Biochemist: What is the target, and where is the site?

Structural biologist: It is side tail fibre repeat 2 of Stf, from bacteriophage lambda. The site spans several strands, neighbouring loops and a helical stretch. None of these binders has been made or assayed, so structures and outcomes alike are predictions.

Biochemist: The target sequence is: MTTYYVNELSGLYSLPVVKPSATTGVGGRLRRYSGSITLNTQTTADTIVVAQIPAGADFAFGVITSSVSLGTSTVAIGYAGATGAYRAAATFTATDTPTPFGVTAAVKAAPLLTEQQVFITIGVASLPASGTLVVDLYFANV

The starting minibinder, of 64 residues, is: SWYDDSSLTEEEREALRKFYEDFKKMRSPNAEDDGEDAELSEEDEELYREGARAYLEAYRRFKS

I'll call the best design so far the template. The first variant combines Thr9Ser, in a loop, with Leu47Ile and Ala58Ile, in helix 2. Is it a downgrade?

Structural biologist: The start has no reliable pose, so its contacts are unknown. This is a large predicted upgrade and becomes the template. Ile47 rests on target Leu30, and Ile58 on target Val63, Pro98 and Asp136, while Ser9 makes no lasting contact. The added bulk at 58 may fill a gap, but no mutation can be credited alone.

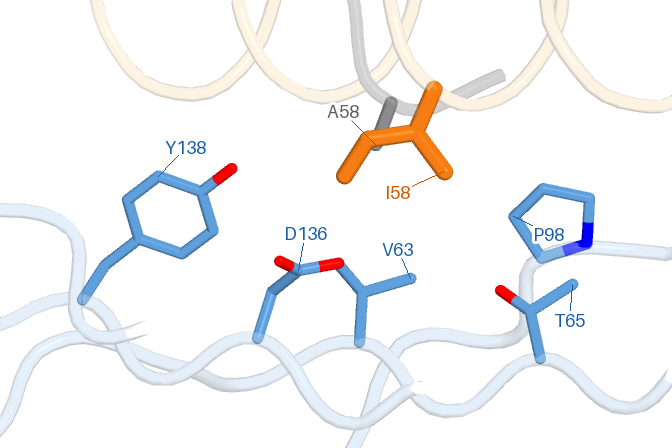
Ala58Ile near target Val63, Pro98 and Asp136, with the old side chain gray, the new one orange and target residues blue. Dashes in these pictures mark polar contacts in a single prediction; a bond that most other predictions lack is treated as absent in the text.

Biochemist: Binder Phe19, in helix 1, lies against target Phe61 and Pro100. Should I expect Phe19Leu to boost binding?

Structural biologist: No, expect a steep decline. The variant cannot be placed with confidence. Leucine is still hydrophobic, but probably cannot replace a flat aromatic face against those two rings.

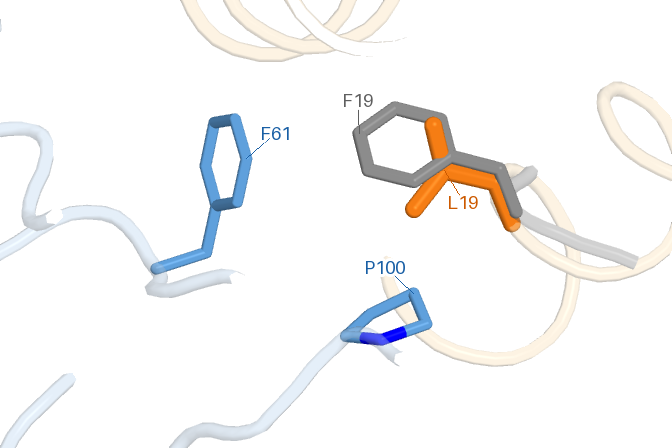
Phe19Leu overlaid on the template's pose, with target Phe61 and Pro100.

Biochemist: Binder Asp22, also in helix 1, touches target Pro100. If Asp22Ala were the only difference, would binding stay the same?

Structural biologist: No, it is predicted to increase, and Ala22 joins the template. Alanine still touches Pro100, and a methyl group plausibly suits that nonpolar ring better than a carboxylate, which prefers water.

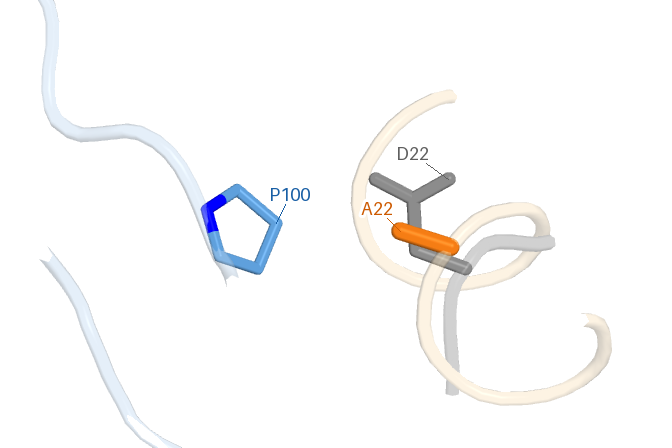
Asp22Ala beside target Pro100.

Biochemist: Next come Met26Ile in helix 1, with Ile47Leu and Gly51Ala in helix 2. Met26 covers target Phe61, Pro100, Phe101, Gly102 and Val107, and its backbone hydrogen-bonds to Thr104. Ile47 meets target Leu30, while Gly51 grazes Leu30 and Phe61. Is this a downgrade?

Structural biologist: Yes, a large one in the prediction. Ile26 loses Val107 and the Thr104 bond. Leu47 keeps Leu30, Ala51 meets Phe61, and binder Arg27 trades its backbone hydrogen bond with target Lys108 for a bond to the backbone of target Phe59. Isoleucine's shorter reach may matter, though the other mutations could contribute.

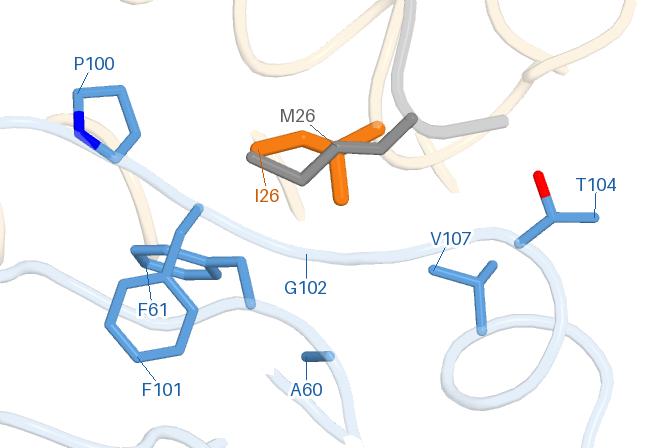
Met26Ile among target Phe61, Pro100, Phe101, Gly102, Thr104 and Val107.

Biochemist: Binder Tyr55, in helix 2, sits on target Val63 and Pro98 and hydrogen-bonds to the Pro98 backbone. Would Tyr55Met give a boost?

Structural biologist: No, a sharp decline is expected, with no dependable pose. Methionine has neither the ring nor the hydroxyl, and either loss could be responsible.

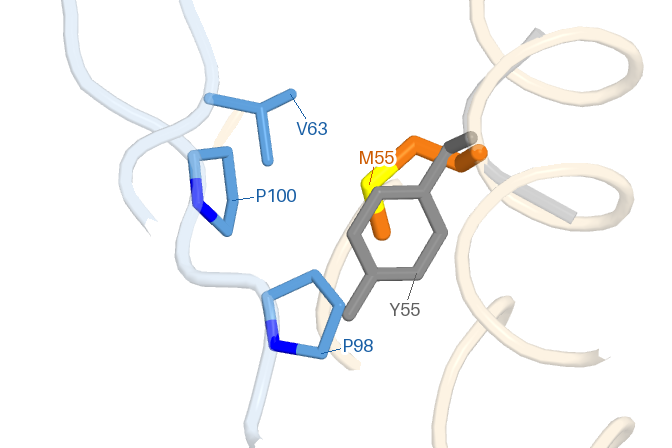
Tyr55Met overlaid on the template's pose, with target Val63, Pro98 and Pro100.

Biochemist: Binder Phe62, late in helix 2, contacts target Thr65, Asp96 and Pro98. With Phe62His alone, would binding remain the same?

Structural biologist: Yes, about the same is predicted, so the template stays. Histidine keeps Thr65 and Pro98 but loses Asp96. This partly polar patch apparently tolerates a smaller, more polar ring.

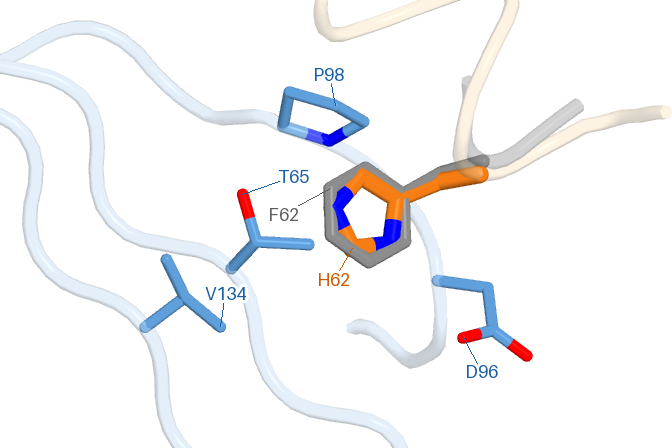
Phe62His near target Thr65, Asp96 and Pro98.

Biochemist: Its neighbour Lys63 leans on target Thr97 and hydrogen-bonds to it. Should Lys63Ser count as a downgrade?

Structural biologist: Yes, a severe predicted downgrade, leaving the binder's placement uncertain. Serine can form hydrogen bonds, but is probably too short to reach that target loop.

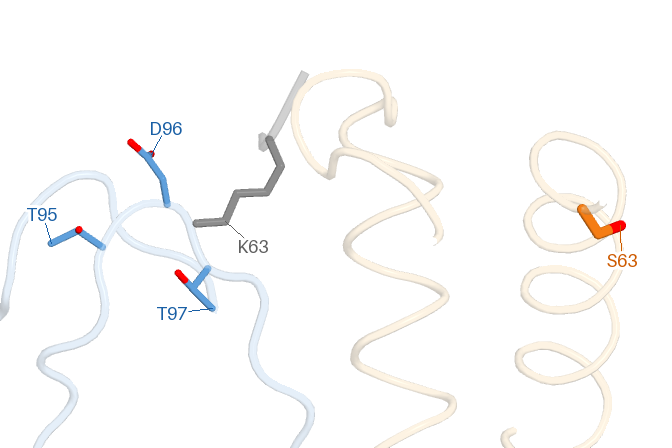
Lys63Ser overlaid on the template's pose, with target Thr95, Asp96 and Thr97.

Biochemist: Phe19Leu comes up again, now alongside Ala22, removing the ring that meets target Phe61 and Pro100. Should I expect a boost here?

Structural biologist: No, predicted binding again falls steeply, and no clear pose emerges. Alanine at 22 does not seem to make the ring dispensable.

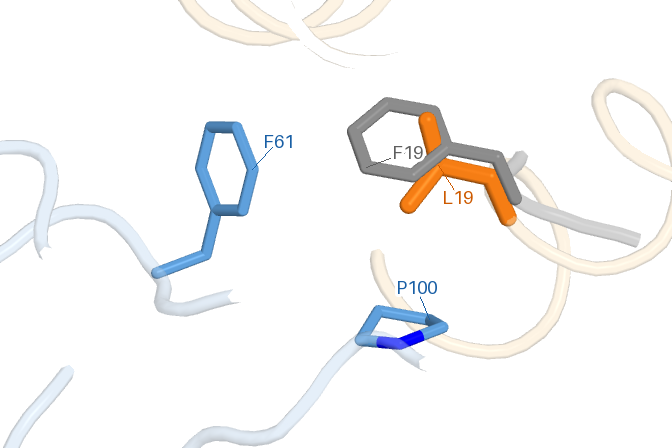
Phe19Leu beside target Phe61 and Pro100.

Biochemist: Binder Met26 stretches from target Phe61 and Pro100 to Val107. If Met26Gln were the only change, would binding hold steady?

Structural biologist: No, it is predicted to decrease. Glutamine retains target Gly102, Val107 and the backbone bond to Thr104, but loses Phe61, Pro100 and Phe101. Its length is similar, so the polar amide is probably a poor match for those hydrophobic residues.

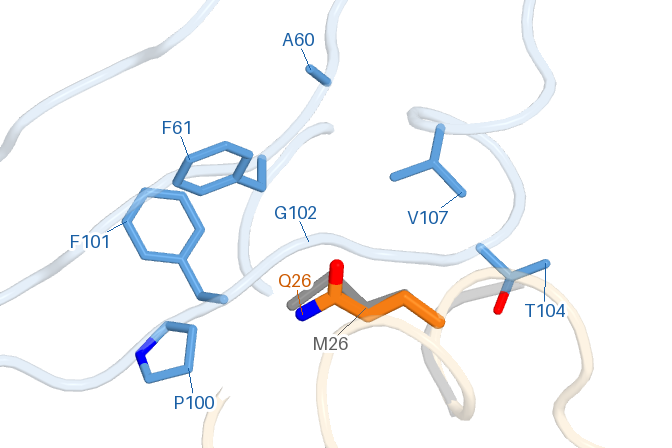
Met26Gln among target Phe61, Pro100, Phe101, Gly102, Thr104 and Val107.

Biochemist: Back to binder Phe62, on target Thr65, Asp96 and Pro98. Is Phe62Val a downgrade?

Structural biologist: No, it is a predicted upgrade, and Val62 enters the template. Valine touches the same residues, so the contacts alone don't explain the gain. A compact nonpolar group may fit there more easily than either ring.

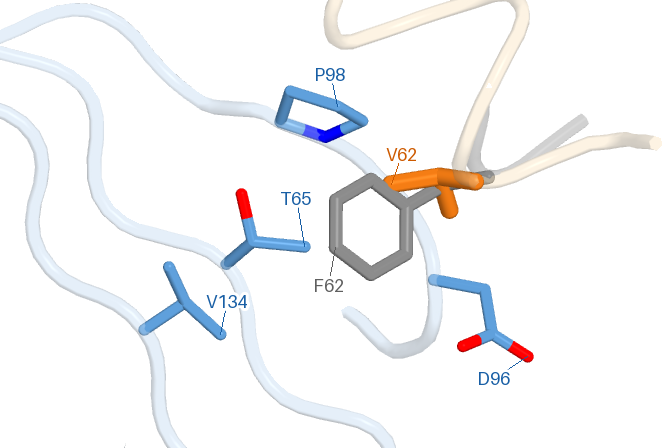
Phe62Val near target Thr65, Asp96 and Pro98.

Biochemist: Binder Ala31, in the loop between the helices, has no consistent target contact. Should Ala31Pro boost binding?

Structural biologist: No, expect a large decline. Pro31 reaches target Thr104, but binder Pro29 loses it. Binder Phe23 also leaves target Phe61, and binder Glu50 leaves target Gly27. Proline restricts the backbone, so it may reshape the loop and disturb both helices.

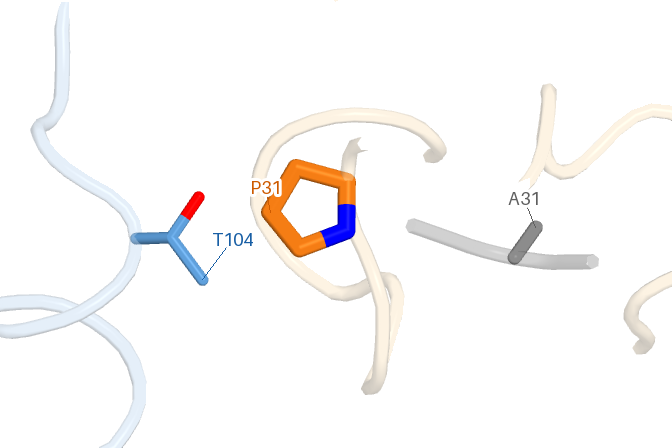
Ala31Pro near target Thr104, with the template overlaid on the variant's pose.

Biochemist: Now Glu21Arg in helix 1, with Glu42Pro and Glu43Asp in helix 2. None of these glutamates steadily touches the target. Would binding remain the same?

Structural biologist: Yes, it is computed to be about level, and the template stays. Asp43 forms a salt bridge with target Arg29, while Arg21 and Pro42 find no regular partner. The bridge may be worth little in water, or the other mutations may offset it.

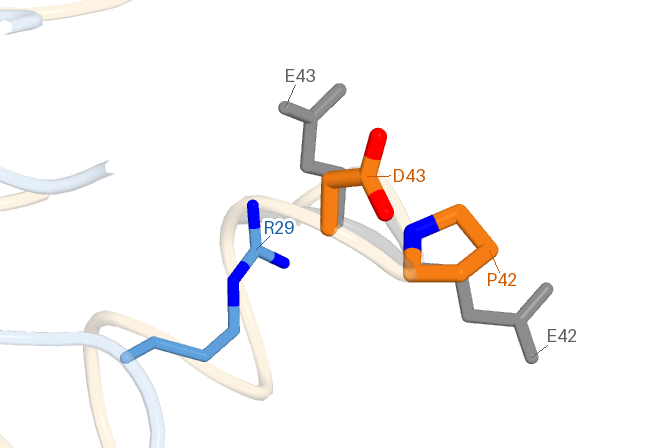
Glu43Asp and Glu42Pro, with target Arg29.

Biochemist: Another variant joins Tyr20Ala in helix 1 to Ser28Gly and Pro29Leu in the loop. Of the old residues, only Pro29 has a steady contact, with target Thr104. Is this a downgrade?

Structural biologist: No, the prediction is essentially a lateral move, and it isn't carried forward. None of the new residues holds a target contact. Binder Glu43 gains a salt bridge with target Arg29, while binder Arg27 loses its backbone bond to target Lys108. Gains and losses may cancel.

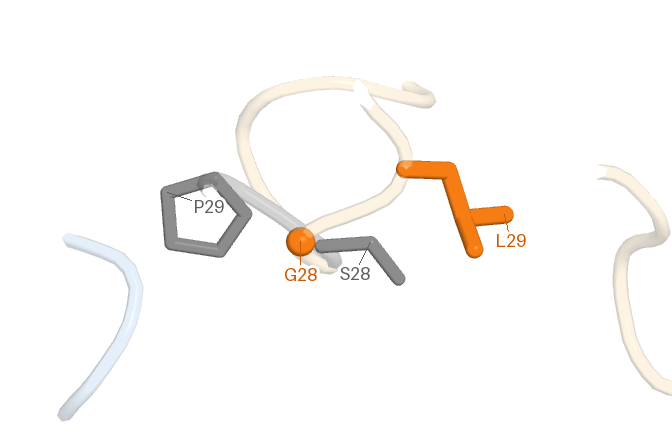
Pro29Leu and Ser28Gly, with the template overlaid on the variant's pose.

Biochemist: And Ser28Gly by itself, where the serine has no stable target partner? Should I expect a boost?

Structural biologist: No, a steep decline is predicted, without a trustworthy pose. Direct contacts don't explain it. Glycine may loosen the loop, but any such effect must depend on context, since it is tolerated alongside Tyr20Ala and Pro29Leu.

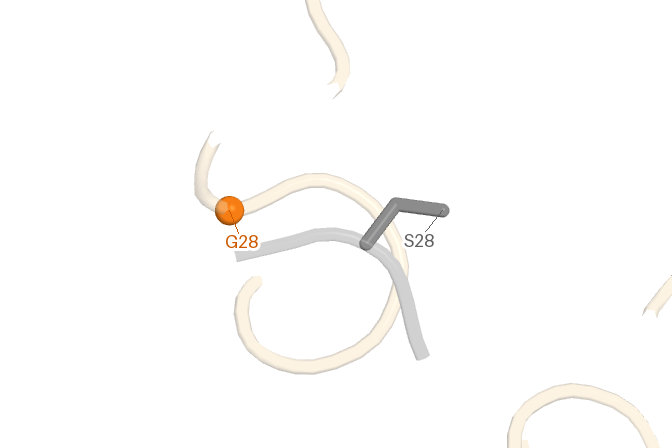
Ser28Gly overlaid on the template's pose.

Biochemist: Binder Glu11, in helix 1, makes no persistent target contact. With only Glu11Ala, would binding be unchanged?

Structural biologist: Yes, roughly unchanged in the prediction, so the template keeps Glu11. Alanine doesn't engage the target either, which probably explains the indifference.

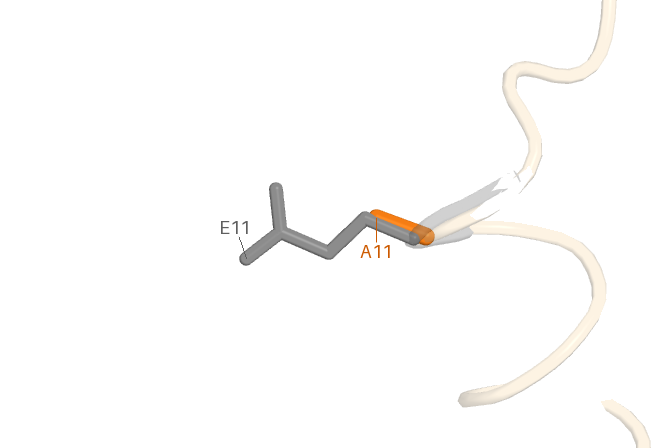
Glu11Ala on the binder.

Biochemist: Consider Phe19Leu and Met26Phe in helix 1, with Glu46Asp in helix 2. Phe19 and Met26 share target Phe61 and Pro100, Met26 extends to Val107, and Glu46 lies against target Arg29. Is that a downgrade?

Structural biologist: Yes, a large predicted downgrade, with no convincing placement. Phe19Leu does that alone and could account for it, so this says little about the other mutations.

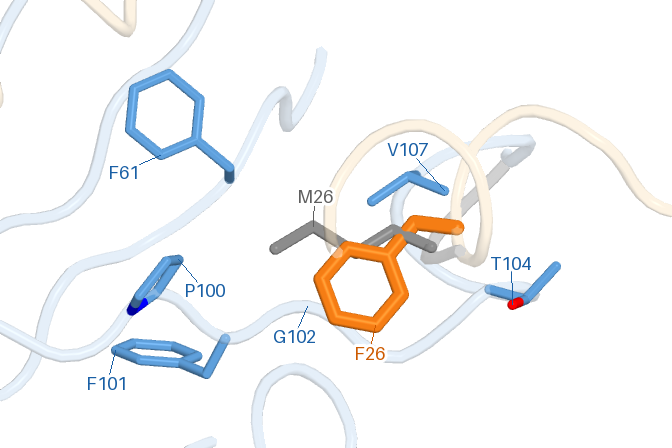
Met26Phe overlaid on the template's pose, with target Phe61, Pro100, Phe101, Gly102, Thr104 and Val107.

Biochemist: Which design comes out best overall?

Structural biologist: The one carrying Thr9Ser, Asp22Ala, Leu47Ile, Ala58Ile and Phe62Val. It has a confidently modelled interface and is predicted to bind far better than the start. Its sequence is: SWYDDSSLSEEEREALRKFYEAFKKMRSPNAEDDGEDAELSEEDEEIYREGARAYLEIYRRVKS

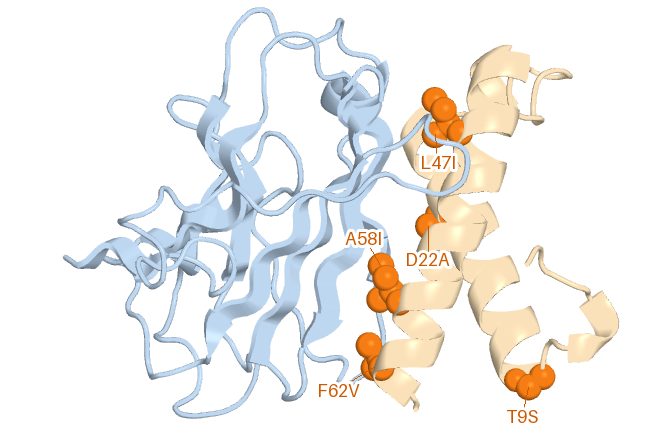
The final complex, with the target pale blue, the binder pale orange and side chains that differ from the start as orange spheres.

Biochemist: So what does this target want from a binder?

Structural biologist: The predictions favor nonpolar cover from helix 1 over target Phe61 and Pro100: an aromatic ring at 19, a small uncharged residue at 22, and methionine's long, flexible chain at 26. Binder Phe23 also contacts this patch, though it is never varied.

On helix 2, they favor tyrosine at 55 against target Val63 and Pro98, compact valine at 62, and long-reaching lysine at 63, which in the final design bonds to the backbone of target Asp96. Binder Ile47 and Ile58 add hydrophobic packing, though their separate contributions are unresolved, and binder Glu50 hydrogen-bonds to the backbone of target Arg29 and Leu30.

The predictions argue against leucine at 19, glutamine at 26, methionine at 55 and serine at 63. They also disfavor proline at 31 or glycine introduced alone at 28, so the connecting loop deserves care even where it makes no steady contact with the target.